Scientist: The target is hemerythrin from Terrisporobacter, and the binder is a nanobody.
Target sequence: MSGIELLMTEHKYVSRMLVVMRNACLNFMDNKKIDYDDFTKMIDFVKNFADNHHHKKEEIFLFNKMVEHLGETGKNVITHGMLVEHDLGRNYMRNLEEALNKYKNGDNEAGLDIIANAISYATLLENHIHKEDNVIFNFANRSLKEDVLQVIDKECFEYEEKNSSIREENIGILNFLEEKYI
Starting binder sequence: QVQLVESGGGLVQPGGSLRLSCAASGFTVSSYAMGWFRQDPGKEREFVAALSNYYNVTAYADSVKGRFTISRDNAKNTLYLQMNNPKPEDTAVYYCARLKNSQFKLKVEEYGYWGQGTQVTVSS

In silico complex, binder last:
């Protein structure tokens, strides 16, 4: 399994969490009730797995190589596309956390912001993952030289070896929430 | 009006393969989550696999994980169940189903539209 294939496998876990987030928002709309611990777990999964584990490998090991080796096309796709979308996702999670805190403290209007930021994140990530899986990663595989791809493979799997508990913990969170929301 | 028509059932040997098809009409398969259920005589329908309409998420019963694959073809408006390495325990009537609403769920009571079923028999 290549480093890029590992990243595509991780997209499947992220996509499963997006379904959970959408169902949790639907439950909130129907019942006007929020389980704050569950939303905290969703945010923790996004921050610790989707961002600090998955996007970190993408940015440090794959995207840096694409910027270095694939000319202006690689630079533009990464700098003006993929990295901007990663930052937008971070902003949605920060806004979601803020909205949850306000709502918990009695600000009823913040409920709109909970839904808006959770669903905006889910829509962004759906489109982002589709572009990565079907366009960006294919471009990398076709255009990067084999020795560069082998370095990416090595770096990704060394990172996984060092950080396997992060993956396992967050898959556990995902499984727990799926039992409850799916 | 929503219709679901299963096909592709029949007799298969253990270790072989079979692909079930579910032709949908009255709606677009990409617009609703859909699933496959199965039923033995005298038992309740049990979940086999589901495919979400959002985020392309699949879910599988533990008994079929790694062996069965759910997919859809939007151009043909058709849902599929690829059954690889079937076992005698997989012998059942297989039903294609669509959820009543947009919330992705796996429980049988959340599904409101059903096909007629197709018999799959795995020889012992």
């Amino acid at each position: 399994m290549s480093g890029i294939e590992l990243l595509m496998t991780e997209h499947k876990y992220v996509s499963r969490m997006l379904v959970v987030m959408r169902n949790a928002c639907l439950n909130f709309m129907d019942n006007k009730k929020i389980d704050y611990d569950d939303f905290t777990k969703m945010i923790d999964f996004v921050k610790n797995f989707a961002d600090n584990h998955h996007h970190k490998k993408e940015e440090i090991f794959l995207f840096n190589k694409m910027v270095e080796h694939l000319g202006e096309t690689g630079k533009n796709v990464i700098t003006h596309g993929m990295l901007v979308e990663h930052d937008l996702g971070r902003n949605y999670m920060r806004n979601l956390e803020e909205a949850l805190n306000k709502y918990k403290n009695g600000d009823n209007e913040a409920g709109l912001d909970i839904i808006a930021n959770a669903i905006s994140y889910a829509t962004l990530l759906e489109n982002h993952i589709h572009k990565e899986d079907n366009v960006i990663f294919n471009f990398a595989n076709r255009s990067l030289k084999e020795d560069v791809l082998q370095v990416i493979d090595k770096e990704c799997f060394e990172y996984e070896e060092k950080n396997s508990s992060i993956r396992e913990e967050n898959i556990g969170i995902l499984n727990f929430l799926e039992e409850k929301y799916i | 009006q929503v219709q679901l028509v299963e096909s592709g059932g029949g007799l298969v040997q253990p270790g072989g393969s079979l692909r079930l098809s579910c032709a949908a009409s009255g709606f677009t398969v990409s617009s609703y989550a859909m699933g496959w259920f199965r039923q033995d005589p005298g038992k309740e329908r049990e979940f086999v696999a589901a495919l979400s309409n959002y985020y392309n998420v699949t879910a599988y019963a533990d008994s079929v994980k790694g062996r069965f694959t759910i997919s859809r073809d939007n151009a043909k408006n058709t849902l599929y169940l690829q059954m690889n390495n079937p076992k005698p325990e997989d012998t059942a009537v297989y039903y294609c189903a669509r959820l009543k609403n947009s919330q992705f769920k796996l429980k049988v009571e959340e599904y409101g539209y059903w096909g007629q079923g197709t018999q799959v028999t795995v020889s012992s």
Everything we say here about structure or binding is a structural model's prediction, plausible but not confirmed by experiment.

Scientist: Take Y55G first, counting residues sequentially along each chain. Y55 is in the binder's CDR2. It packs on the target's L18, V19, R22, A122 and E126, hydrogen-bonds to R22, and makes a backbone hydrogen bond to E126. Is the mutant a better binder, a worse one, or equivalent?

Colleague: A much worse binder, by prediction, so the starting design remains the baseline. The model finds no reliable placement for G55. Glycine has no side chain to replace the ring's packing, which probably explains the loss.

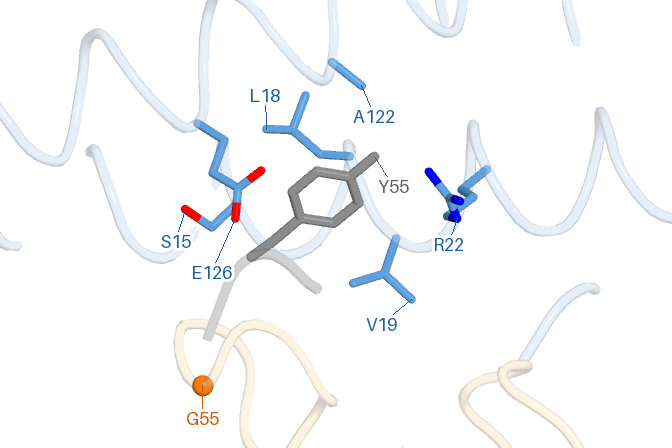
Y55G laid onto the earlier design's pose, near the target's L18, R22 and E126, with the old side chain gray, the new one orange and target residues blue. Only one of the repeated predictions is pictured each time, with dashes for its possible hydrogen bonds; only those that persist from model to model count as bonds in the text.

Scientist: Now Y55I, at the same spot with the same contacts at stake. Does it reduce the binder's affinity for the target?

Colleague: Yes, predicted affinity drops sharply, and the baseline is unchanged. Again the model can't place the mutant with confidence. Isoleucine is greasy but has neither an aromatic ring nor a hydroxyl, so bulk alone is probably not enough here.

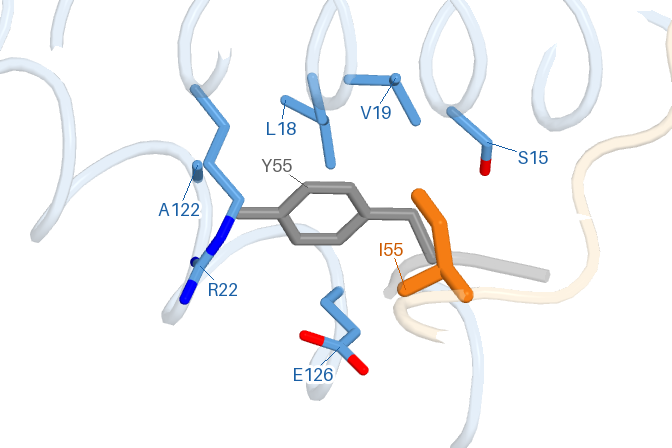
Y55I, with the target's L18, V19, R22 and E126 among the residues drawn.

Scientist: Next, Y54R+S102R+L106V. In CDR2, Y54 packs on the target's R22 and hydrogen-bonds to it. In CDR3, S102 has no steady contact and L106 packs on I182. Claim: this variant and the baseline bind the target about equally. True or false?

Colleague: False; the variant is predicted to bind better, and it becomes the new baseline. R54 still packs on R22, a like charge close by, but gains a salt bridge with the target's E126. R102 touches nothing steadily, and V106 keeps the I182 contact. The new charge pairing may be what helps, though the three mutations aren't separated.

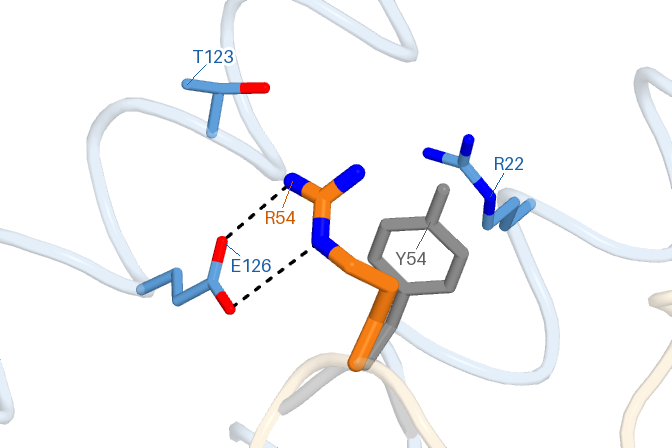
Y54R, with the target's R22, T123 and E126.

Scientist: A33S is in CDR1, where A33 has no steady contact with the target. Rank it against the baseline: which binds more strongly?

Colleague: Neither; they're predicted to be about equal, and the baseline stays. S33 makes no steady contact either. A small residue replaces another small one away from the target, so little change is unsurprising.

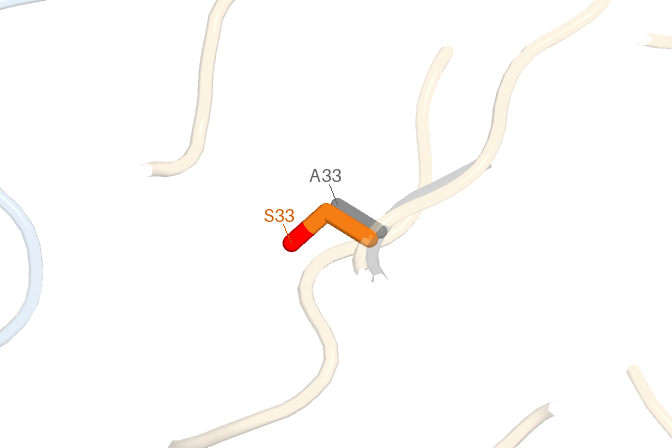
A33S, with no target residue close enough to be drawn.

Scientist: V29F+N101G+R102S changes one CDR1 residue and two in CDR3, none with a steady target contact. Is that favourable for binding?

Colleague: Neutral, according to the model: about the same, so the mutations aren't adopted. S102 only grazes the target's L26, F29 and G101 still touch nothing steadily, and Q103 loses its hydrogen bond to the backbone of N23. The contacts don't show why that loss costs so little.

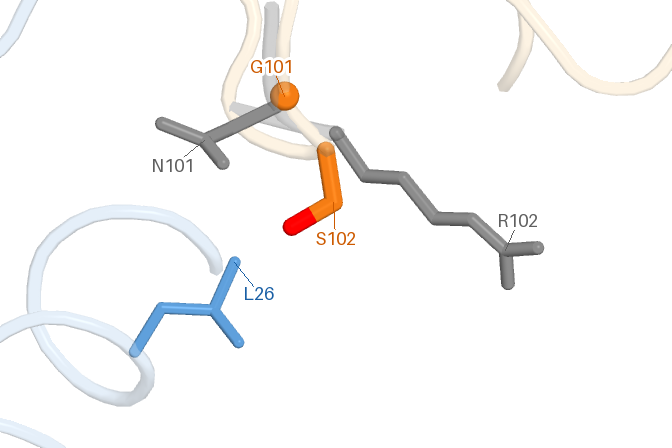
R102S and N101G, with the target's L26.

Scientist: Then Q103 itself, in CDR3. Its side chain hydrogen-bonds to the backbone of the target's N23 and to N27, and it packs on N23 and L26. Does Q103E enhance binding?

Colleague: No, it's predicted to weaken binding, and the baseline holds. E103 keeps the packing on N23 and L26 but loses both hydrogen bonds. The target's D30 is also nearby, so a negative charge is probably unwelcome.

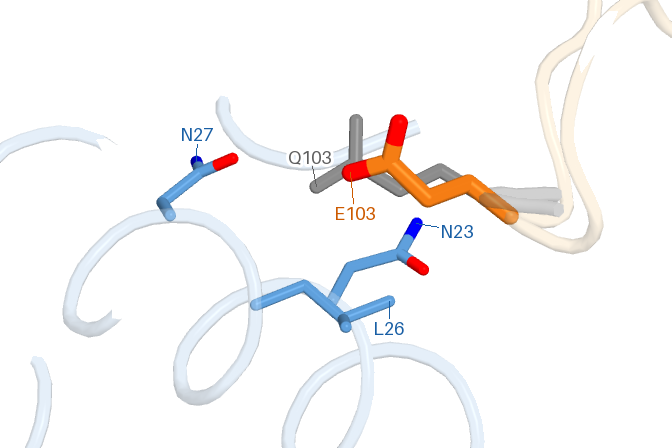
Q103E, with the target's N23, L26 and N27.

Scientist: Y55R+V57L+Q103H alters three contact residues. Y55 and Q103 have the contacts already described, and V57, in CDR2, packs on the target's S15, R16 and V19. Better binder, worse, or equivalent?

Colleague: Much worse, by prediction, and none of it is kept. The model settles on no dependable position for any of the three new side chains. Arginine at 55 would bring positive charge towards the target's R22, a likely problem, but the trial can't divide the blame.

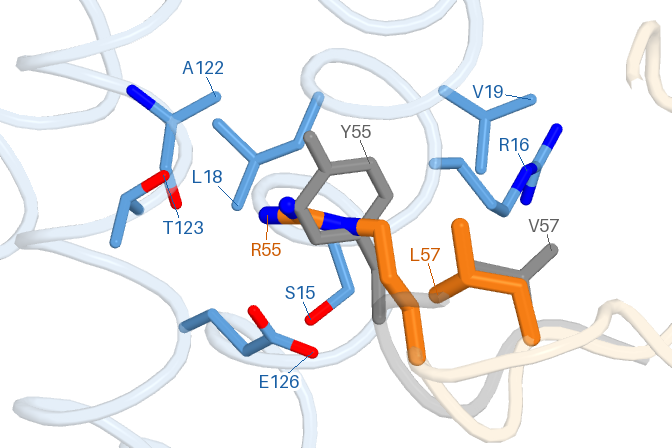
Y55R and V57L laid onto the earlier design's pose, near the target's S15, R16, V19 and E126.

Scientist: Q103K puts a positive charge where Q103 packs on N23 and L26 and hydrogen-bonds to N27 and the N23 backbone. Does it reduce affinity?

Colleague: No, predicted affinity increases, and Q103K joins the baseline. K103 gives up the N23 contacts but keeps the hydrogen bond to N27 and the packing on L26, and adds a salt bridge with the target's D30. As a single mutation, it suggests that opposite charge pays here.

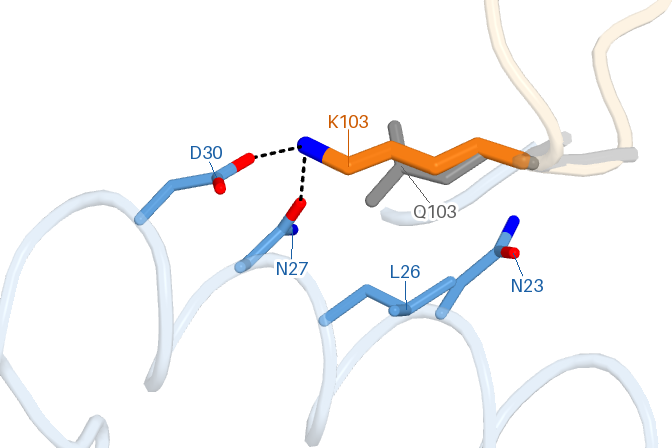
Q103K, with the target's N23, L26, N27 and D30.

Scientist: V106 packs on the target's I182 from CDR3. Claim: V106Y and the baseline bind about equally. True or false?

Colleague: False; the variant is predicted to bind far worse, so V106 stays. Y106 still packs on I182, while R54 and K103 even pick up packing on R22 and N23. The contacts don't explain the drop; the ring's extra bulk may fit poorly.

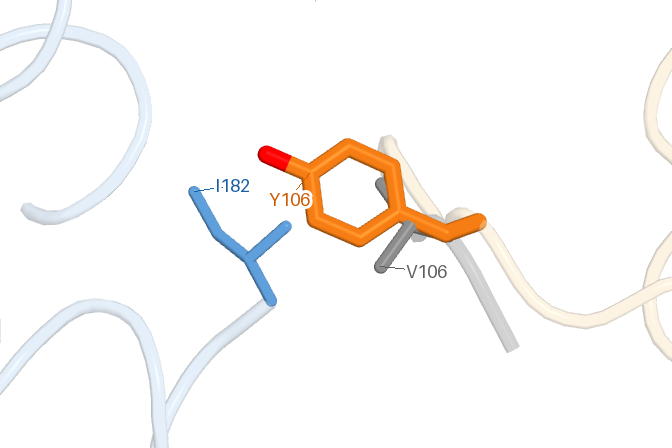
V106Y, with the target's I182.

Scientist: Back to Y55 and its packing and hydrogen bonds to R22 and E126. Rank Y55L against the baseline: which binds more strongly?

Colleague: The baseline, by a wide predicted margin, so Y55 remains. L55 does find a position, packing on S15, L18 and E126, but it loses the contacts with V19, R22 and A122 and both hydrogen bonds. Leucine probably can't replace tyrosine's mix of aromatic and polar character.

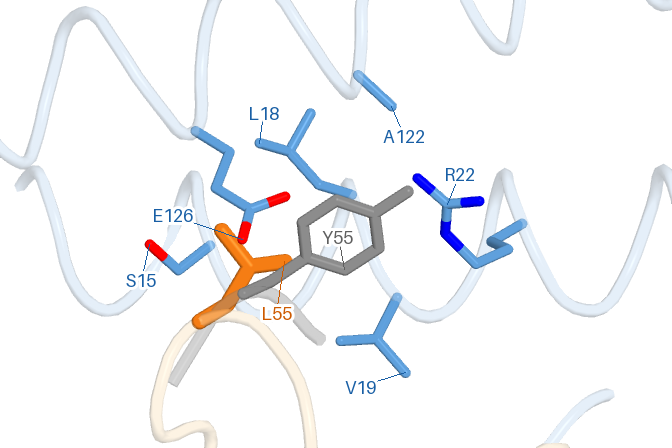
Y55L, with the target's S15, L18, R22 and E126 among the residues drawn.

Scientist: Is V106P favourable for binding, given that V106 packs on I182?

Colleague: No, the model has it as strongly unfavourable, and the baseline doesn't move. P106 keeps the I182 contact, and K103 gains packing on N23, so the contacts don't account for the result. Proline's rigid backbone may disturb the loop, but that's a guess.

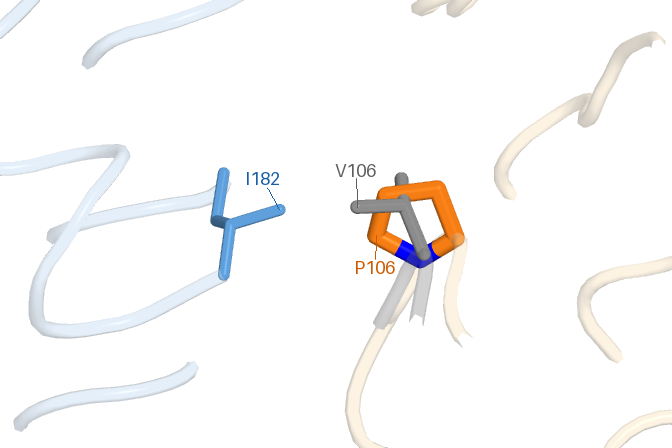
V106P, with the target's I182.

Scientist: K103E+F104L+K107H, all in CDR3. K103 has its salt bridge with D30, the N27 hydrogen bond and packing on L26. F104 packs on V19 and I182, with a backbone hydrogen bond to N23. K107 only brushes I182. Does the variant enhance binding?

Colleague: No, it's predicted to bind far more weakly, and the baseline stands. None of the three new residues gets a trustworthy placement. E103 would face D30 with like charge, which probably hurts, but the shares of the other two are unknown.

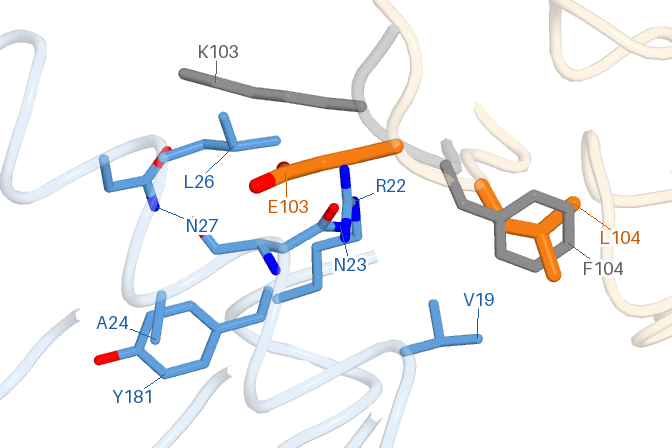
K103E and F104L laid onto the earlier design's pose, near the target's V19, N23, L26, N27 and Y181.

Scientist: Y55Q swaps the ring, with its packing and R22 hydrogen bond, for a polar chain. Better, worse, or equivalent?

Colleague: Much worse, by prediction, and it's dropped. The model can't position Q55 confidently. Glutamine can hydrogen-bond but isn't aromatic, so polarity alone doesn't seem to suffice either.

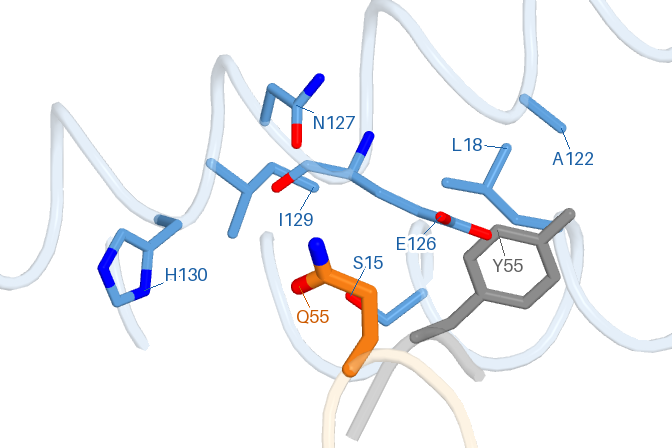
Y55Q, with the target's S15, L18, A122 and E126 among the residues drawn.

Scientist: A33G+N53I+K103R: A33 in CDR1 and N53 in CDR2 have no steady contact, while K103 binds D30, N27 and L26. Does this reduce affinity?

Colleague: No, predicted affinity holds about steady, and the baseline is kept. R103 retains all of K103's contacts and adds a hydrogen bond to the backbone of L26, while Y55 loses its hydrogen bond to R22. Arginine keeps the positive charge, which probably explains why it's tolerated.

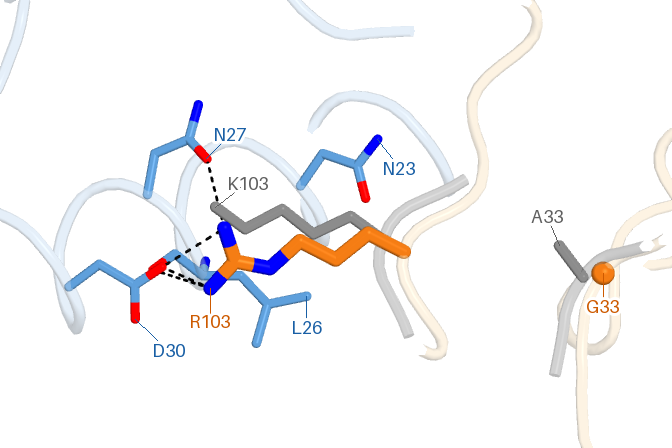
K103R and A33G, with the target's N23, L26, N27 and D30.

Scientist: Y55A trims that tyrosine to a methyl group, putting its packing and its R22 and E126 hydrogen bonds at risk. Claim: it binds about as well as the baseline. True or false?

Colleague: False; it's predicted to bind far worse, and Y55 stays. A55 makes only slight contact with E126. R54 packs on R22 and E126 instead, but that evidently doesn't compensate for the lost ring.

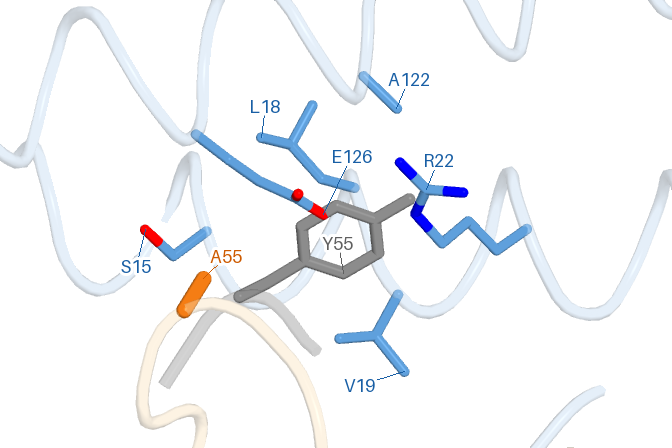
Y55A, with the target's L18, V19, R22, A122 and E126 among the residues drawn.

Scientist: N53G+K103P+F104Y: N53 has no steady contact, K103 has its D30 salt bridge, and F104 packs on V19 and I182. Rank it against the baseline.

Colleague: The baseline is predicted to be much stronger and is retained. The model isn't sure where any of the new residues sit. Proline can't supply K103's positive charge, a likely cost, but F104Y and N53G can't be judged separately.

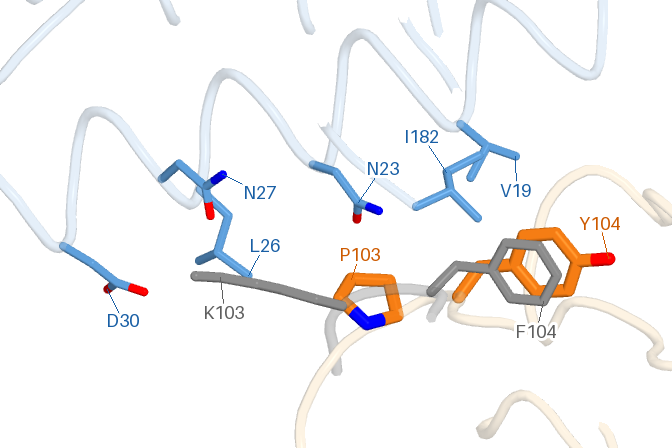
F104Y and K103P, with the target's V19, N23, D30 and I182 among the residues drawn.

Scientist: Y55R+K103S+V106K hits three contact residues: Y55 on the R22 and E126 patch, K103 at D30, and V106 on I182. Favourable?

Colleague: No, highly unfavourable by prediction, and the baseline is unchanged. All three replacements lack a confident position. Losing both the ring at 55 and the charge at 103 probably contributes, in unknown proportions.

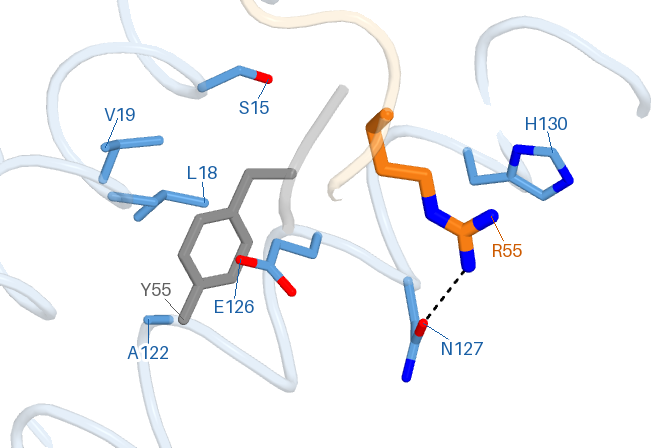
Y55R, with the target's S15, L18, V19 and E126 among the residues drawn.

Scientist: V57F+K103N+K107R: V57 packs on S15, R16 and V19, K103 pairs with D30, and K107 grazes I182. Does it enhance binding?

Colleague: No, it's predicted to reduce binding severely, and the baseline stands. Again, no new residue is placed reliably. Asparagine lacks the charge to pair with D30, a probable factor, while the effect of the larger F57 can't be isolated.

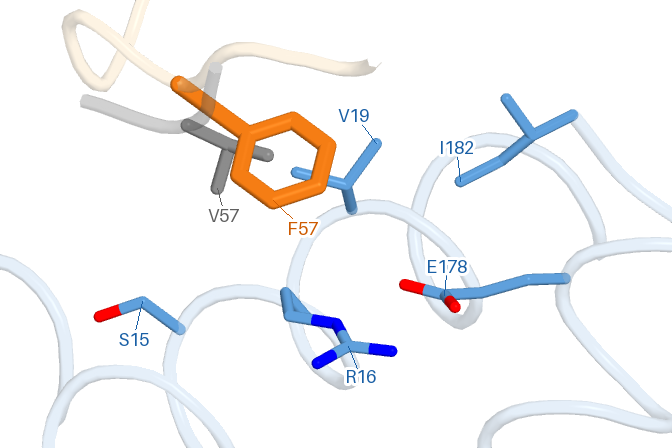
V57F, with the target's S15, R16, V19 and I182 among the residues drawn.

Scientist: So which design is the overall best?

Colleague: The baseline as it stood after Q103K: the starting design plus Y54R+S102R+L106V+Q103K, predicted to bind better than the start.
Final binder sequence: QVQLVESGGGLVQPGGSLRLSCAASGFTVSSYAMGWFRQDPGKEREFVAALSNRYNVTAYADSVKGRFTISRDNAKNTLYLQMNNPKPEDTAVYYCARLKNRKFKVKVEEYGYWGQGTQVTVSS

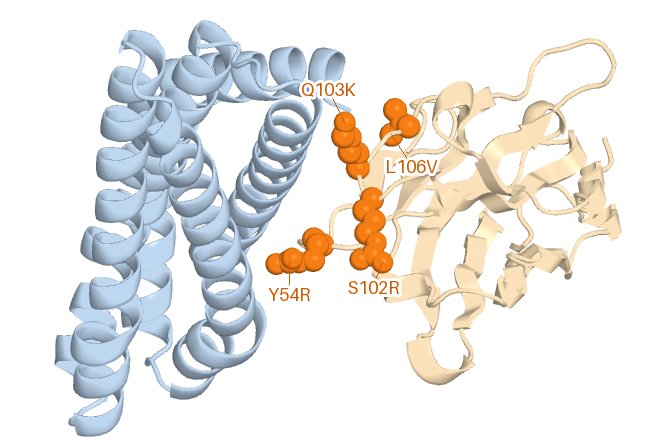
The whole final complex, with the target pale blue, the binder pale orange, and the side chains that differ from the start as orange spheres.

Scientist: What does this target want from a binder, then?

Colleague: The predictions favor tyrosine at 55 above all. Glycine, alanine, isoleucine, leucine and glutamine each do far worse alone, and arginine fails in both its combinations. The site seems to want an aromatic ring that can also hydrogen-bond.

At 103, they favor a positive charge facing the target's D30. Lysine helps on its own, and arginine is tolerated in company. Glutamate is worse alone, so avoid negative charge; proline, serine and asparagine appear only in failed groups.

Arginine at 54 can pair with E126, but its benefit was never separated from S102R and L106V. At 106, keep a modest hydrophobic residue against I182: tyrosine and proline are both predicted to be very damaging.

Keep V57 and F104 for their packing, with less certainty, since their replacements were tested only in groups. K105 was never varied; it packs on I182 and hydrogen-bonds to the backbone of the target's Y181, so keeping it is the cautious choice. Position 33, away from the target, looks tolerant but offers little to gain.